Shaping a nanobody against an LprI family lysozyme inhibitor

The surface this nanobody covers is built from helices, with a stretch of charged and polar side chains beside a hydrophobic patch. It belongs to a lysozyme inhibitor LprI family protein from Xanthomonadales. None of these binders has been made or tested, and all structures and binding effects are predictions.

Target sequence: MDTAIGDTEIEECASQDLSRADSALDLTYKATLATLDKMTSDGDKGAAEAKEQLIAAQRKWDDFRKSDCDVVFYLNVEGSIRIPETMKCMANHADHRRQQLQHLFD

Starting nanobody: QVQLVESGGGLVQAGGSLRLSCAASESILIFYSIGWFRQAPGPEREFVATIRGIIGETYYRNSVKGRFTISRDNAKNTVYLQMNNMKPEDTAVYYCAARTGSLSDDPEDYRYWGQGTQVTVSS

The predicted pose of the binder on its target:
């Protein structure tokens, strides 16, 4: 949702985009873990360790996203755009991470 | 890191009400999803309710819908679980937990956890 008329509509659009981006990332992340589990049960000798590293990487990515977007939060002294700009930052990070995971097996 | 402290547990008669509080150490709860989980005698923490702090979007375990309400007070950095019409089956240690992603009913998705508060419902 890229069009809004007032501050409330801007926040609602940013909120919807963040929810969409996070939900899509969660789905992709869970599917990636399931693929690694299947590979382990099929006898792939590295997939269990790859899964452990993915879990660790995702936690570090989550910490990074929050800190990176906190910069946006603290740079916006005007109250009306602080929240939607932070949400846009978080959504953009989630979309990029989802794309990285979608291509993990390419 | 985020520190979470539950309070408000105790003994209540069946049909009664209790409100749990989950206080956060920082004013960043509006960027987290906060979940309530409970553990009765047995191995697993059971999902109860969750709220996405910034929007107030909520999701409930079916068995508590209509009886429990999750809410937030951003000024106090606190999430509440209002529990009405309580049943003996609600007896458990209640935990609050936080994650930065979407709403989730899976305790494995939550990174930060409180220490828990005991809730006991007498018949």
């Amino acid at each position: 949702m890229d069009t809004a008329i007032g501050d409330t509509e801007i926040e609602e659009c940013a909120s919807q985009d963040l929810s969409r981006a996070d939900s899509a990332l969660d789905l992709t992340y869970k599917a990636t873990l399931a693929t690694l589990d299947k590979m382990t049960s099929d006898g792939d000798k590295g997939a269990a360790e790859a899964k452990e590293q993915l879990i660790a990487a995702q936690r570090k990515w989550d910490d990074f996203r929050k800190s990176d977007c906190d910069v946006v939060f603290y740079l916006n002294v005007e109250g009306s755009i602080r929240i939607p700009e932070t949400m846009k930052c978080m959504a953009n990070h989630a979309d990029h991470r989802r794309q990285q995971l979608q291509h993990l097996f390419d | 890191q985020v520190q979470l402290v539950e309070s408000g547990g105790g003994l209540v008669q069946a049909g009664g009400s209790l409100r749990l509080s989950c206080a956060a150490s920082e004013s960043i709860l509006i960027f987290y999803s906060i979940g309530w989980f409970r553990q009765a005698p047995g191995p697993e923490r059971e999902f109860v309710a969750t709220i996405r702090g910034i929007i107030g979007e909520t999701y409930y375990r079916n068995s508590v819908k209509g009886r429990f309400t999750i809410s937030r007070d951003n000024a106090k950095n606190t999430v509440y679980l209002q529990m009405n019409n309580m049943k003996p089956e609600d007896t458990a240690v209640y935990y609050c937990a936080a994650r930065t992603g979407s709403l989730s009913d899976d305790p494995e998705d939550y990174r930060y956890w409180g220490q828990g508060t005991q809730v006991t419902v007498s018949s």

Residues are numbered sequentially along each chain, not by an antibody scheme. At the start, the binder's F31 in the CDR1 loop rests on target T86 and M90, and its I54 in CDR2 on target I83 and M87. Binder R52, R99, D109 and R111 form salt bridges with target D22, D26, K30 and D63, respectively. Each round makes one mutation in the best design so far and is judged against that design.

1. R111Q, in the binder's CDR3, is expected to hurt. Glutamine is polar but neutral, so it cannot replace arginine's salt bridge to target D63. The variant has no reliable pose, which leaves its new contacts unknown.

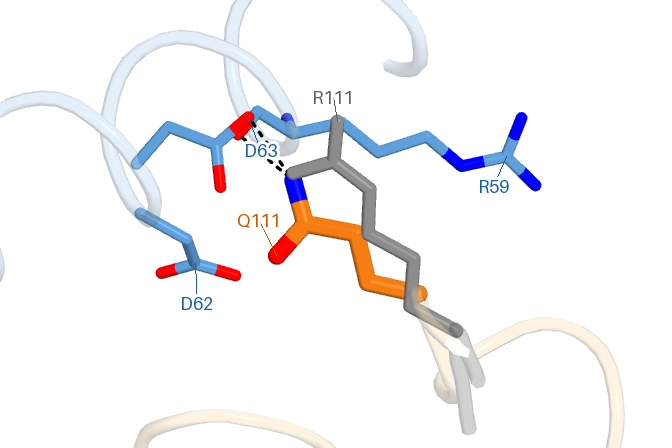
R111Q, with the old side chain in gray, the new one in orange, and target R59, D62 and D63 in blue. Here and below, any dashes link polar atoms that lie close in one sampled model; the discussion ignores those that don't recur across predictions.

2. With F31L in CDR1, predicted affinity decreases sharply. Phenylalanine lies against target T86 and M90, while the leucine variant cannot be placed with confidence. Both are hydrophobic, so the ring's size and flat face probably matter.

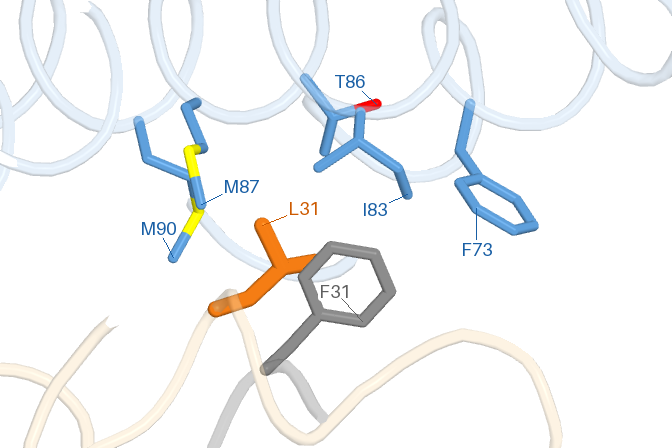
F31L beside target F73, I83, T86, M87 and M90.

3. D109F, in CDR3, is expected to help. A salt bridge to target K30 gives way to a ring nestled against D26, Y29 and K30, and the binder shifts. Its R52 leaves target L18 and D22 to hydrogen-bond with S15, its T100 gains a bond to target R65, and its S102 trades a bond to target D26 for a backbone bond to D22. Burying a ring may be worth more than an exposed charge pair, though the rearrangement could also contribute. D109F is carried forward.

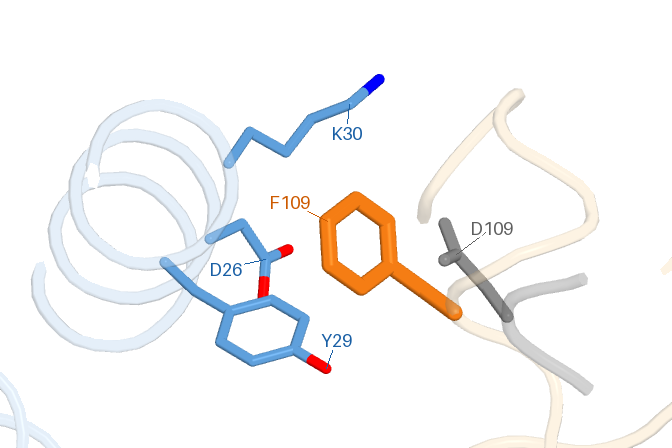
D109F with target D26, Y29 and K30.

4. Predicted affinity decreases with I30M in CDR1. Both side chains touch target F73 and I83, so the contacts do not explain the difference. Flexible methionine may cost more to hold still than branched isoleucine.

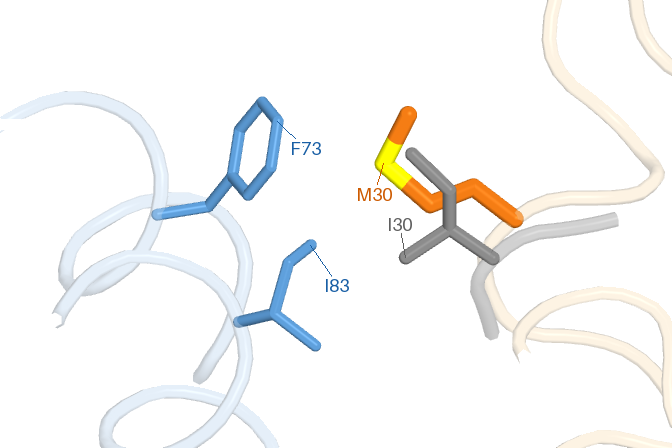
I30M next to target F73 and I83.

5. R52H, in CDR2, leaves predicted affinity about the same. Arginine's hydrogen bond to target S15 becomes a glancing touch, while binder T100 picks up contact with target K66. Either the bond is worth little or the new contact offsets it. The design keeps R52.

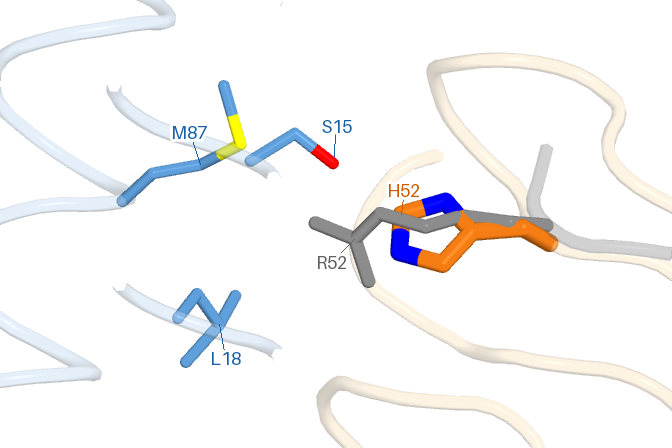
R52H near target S15, L18 and M87.

6. F109Y, in CDR3, is expected to hurt badly. Tyrosine adds only a hydroxyl to the ring that sits against target D26, Y29 and K30, yet no dependable pose emerges. The site may lack room for that group, or a partner to bond with it.

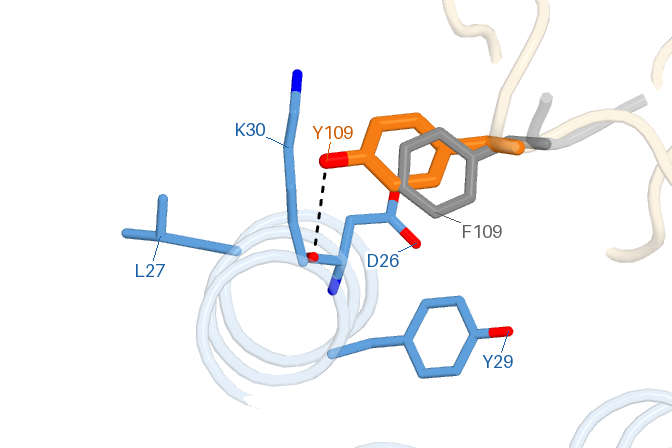
F109Y among target D26, L27, Y29 and K30.

7. With F109E at the same position, predicted affinity decreases. Glutamate could in principle pair with target K30 but only grazes it, and the ring's packing is gone. As the binder shifts, its R52 returns from target S15 to D22, and its T100 and S102 lose the bonds gained in round 3. Negative charge seems a poor substitute for the ring.

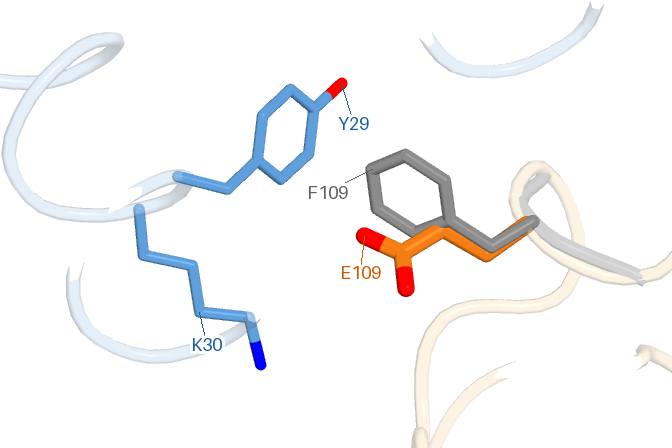
F109E with target Y29 and K30, the old binder laid onto the new pose.

8. F109G is expected to hurt a great deal. Glycine leaves no side chain to cover target D26, Y29 and K30, and the variant's placement is uncertain. Lost packing and a looser loop are both plausible causes.

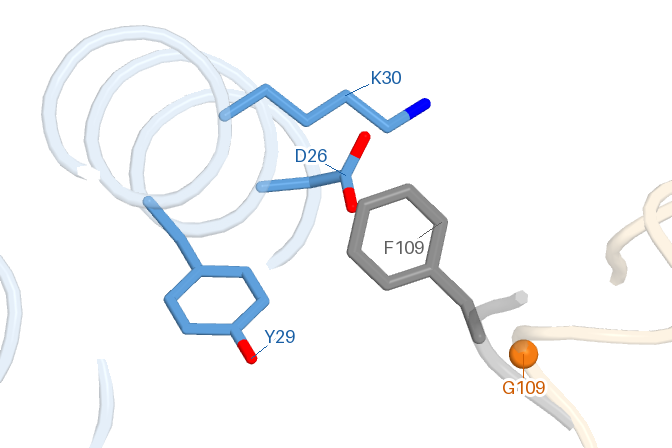
F109G beside target D26, Y29 and K30.

9. G101Y, also in CDR3, brings a steep decrease in predicted affinity. Glycine just brushes target L18, D22 and M90, and with tyrosine there is no convincing pose. The loop probably runs too close to the target here to fit a large ring.

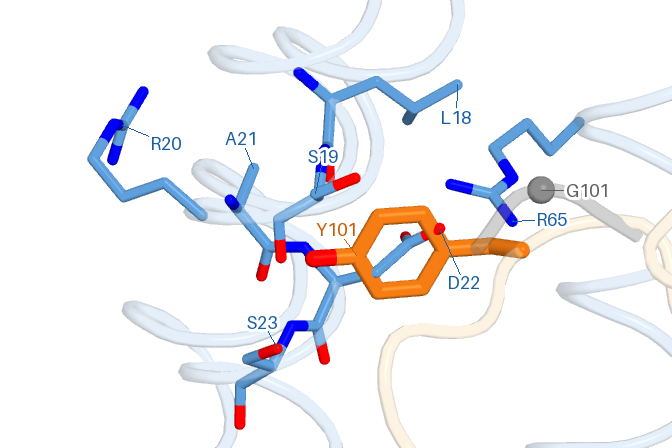
G101Y laid onto the earlier design's pose, with target residues including L18, S19, D22 and R65.

10. R111N leaves predicted affinity essentially unchanged. By now this CDR3 arginine lies against target R59 and bonds to its backbone, besides pairing with D63. Asparagine still touches R59 and hydrogen-bonds to target D62, which may compensate for the lost bonds. R111 stays.

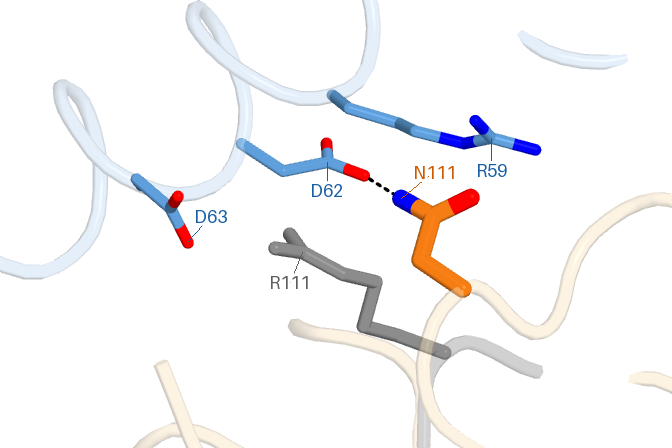
R111N with target R59, D62 and D63.

11. D106Y, in CDR3, is expected to hurt. Aspartate forms a salt bridge with target K30, whereas tyrosine leans on that lysine and hydrogen-bonds to it. Unlike position 109, this one appears better served by a charge than by a ring.

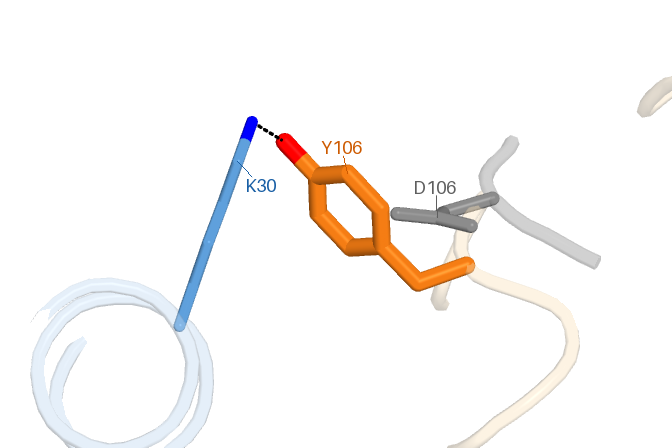
D106Y next to target K30.

12. Predicted affinity decreases with R99N in CDR3. The salt bridge to target D26 disappears, and the shorter, neutral asparagine finds no lasting partner. The pose shifts, with binder S102 losing its bonds to target D22 and binder R52 moving there from S15. Arginine's reach and charge likely help hold the loop in position.

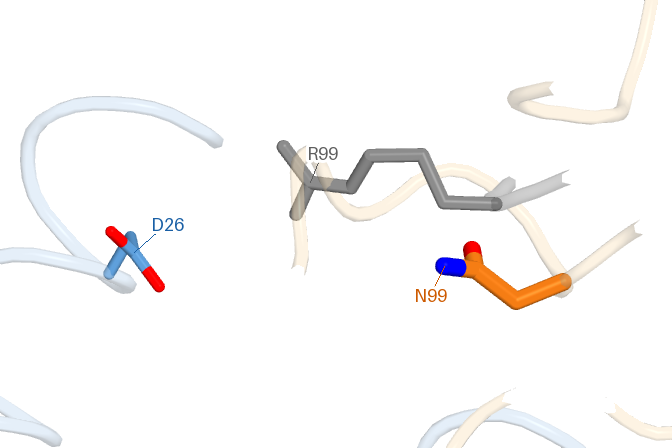
R99N near target D26.

13. S102M, in CDR3, is expected to hurt. Serine hydrogen-bonds to target D22 and the backbone of L18 and S19, while methionine simply lies across D22, S23 and D26. Binder R52 swaps target S15 for D22 and binder E108 gains a backbone bond to target R59, but the binder's D106 loses its salt bridge and its F109 slips off target D26. The longer side chain may be pushing the loop out of place.

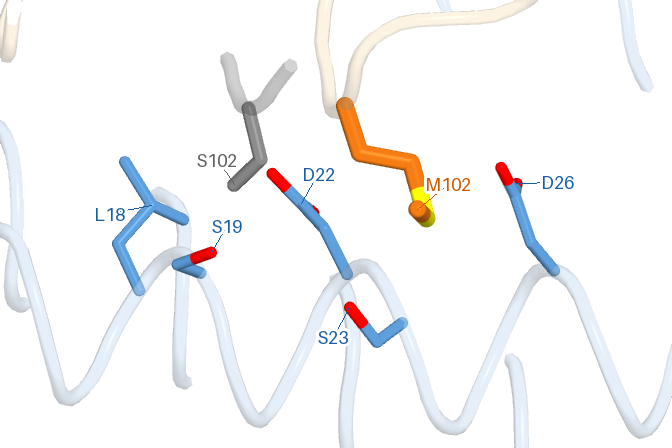
S102M among target L18, S19, D22, S23 and D26.

14. With S27L in CDR1, predicted affinity increases. Neither residue holds a consistent contact with the target, so the effect looks indirect, perhaps a change in how the loop sits. Target K66 now meets binder V2 and the backbone of E26 instead of F31 and Y32. Binder F31 gains contact with target I83, and binder T100 loses its bond to target D62. S27L joins D109F in the best design so far.

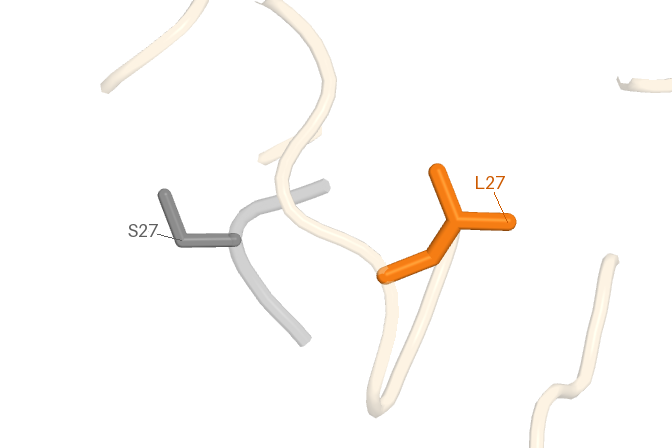
S27L, with the old binder laid onto the new pose and no target residue close enough to draw.

15. S102G, in CDR3, is expected to help. Serine at this stage touches target S19 and bonds to S23, whereas glycine only skims S19, D22, S23 and D26. Its neighbors G101 and L103, however, gain backbone hydrogen bonds to target S19 and S23, while binder R52 loses its bonds to S15. Dropping the side chain may let the backbone settle against the helix, which also fits the methionine result. The mutation is kept.

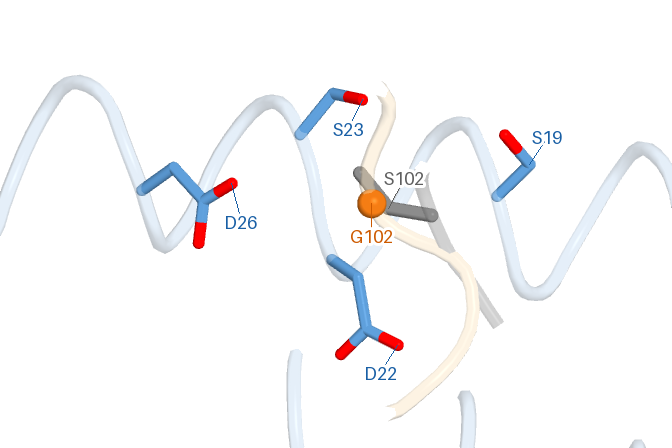
S102G with target S19, D22, S23 and D26.

16. R111K, in CDR3, sharply decreases predicted affinity. Lysine preserves the salt bridge to target D63 but loses arginine's contacts with R59 and D62, and binder Y112 comes away from target K66. Since neutral asparagine touches R59 and D62 and is tolerated, those contacts may matter more than charge.

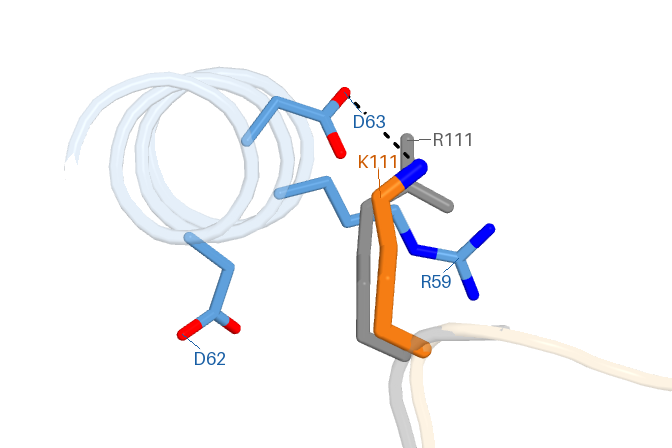
R111K beside target R59, D62 and D63.

17. F109K is expected to hurt severely. The CDR3 ring on target D26, Y29 and K30 is replaced by a flexible, positive chain, and no trustworthy pose results. Repulsion from K30 may add to the loss of packing.

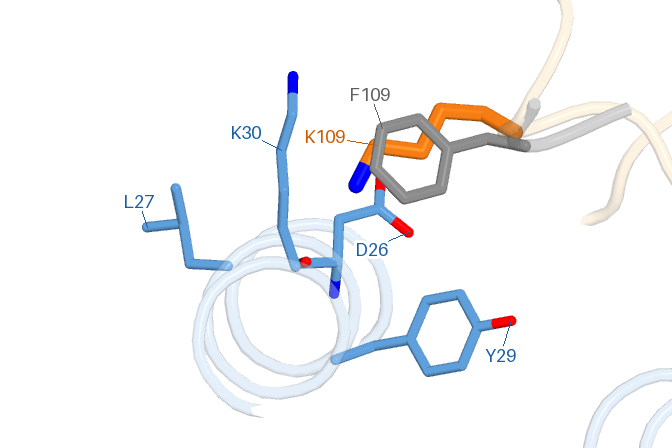
F109K laid onto the earlier design's pose, with target D26, L27, Y29 and K30.

The best design overall comes from round 15 and carries S27L, S102G and D109F. Its predicted binding is far better than that of the starting nanobody, and its modelled interface is moderately confident.

Final nanobody: QVQLVESGGGLVQAGGSLRLSCAASELILIFYSIGWFRQAPGPEREFVATIRGIIGETYYRNSVKGRFTISRDNAKNTVYLQMNNMKPEDTAVYYCAARTGGLSDDPEFYRYWGQGTQVTVSS

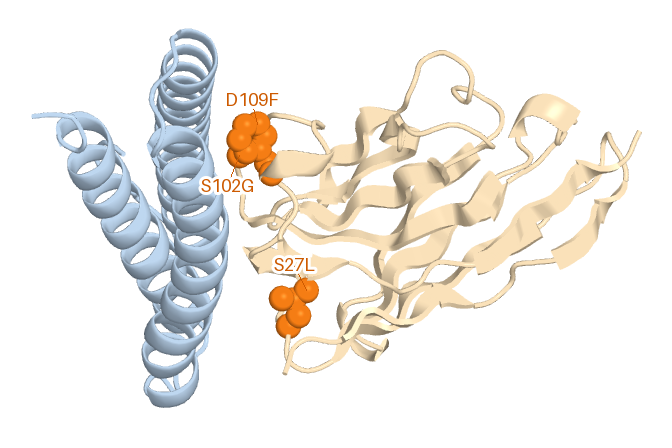
The final complex, with the target in pale blue, the binder in pale orange and the side chains that differ from the start as orange spheres.

For this target, the predictions favor two phenylalanine anchors. Binder F31 covers the hydrophobic patch of target F73, I83, T86, M87 and M90, with I28, I30 and I54 of the binder alongside. Binder F109 sits on target D26, Y29 and K30, where it outdoes charged residues, glycine and even tyrosine. Leucine is preferred to serine at binder position 27, and in the final model it reaches target K66.

Along the polar stretch, the predictions favor glycines at binder positions 101 and 102, where the loop's backbone bonds to target S19, D22 and S23. They also favor salt bridges from binder R99 to target D26 and from binder D106 to target K30, and a side chain at 111 that engages target R59 and D62. The changes to avoid are bulk at 101 or 102, loss of charge at 99 or 106, and the seemingly mild swaps I30M, F31L, F109Y, R111Q and R111K.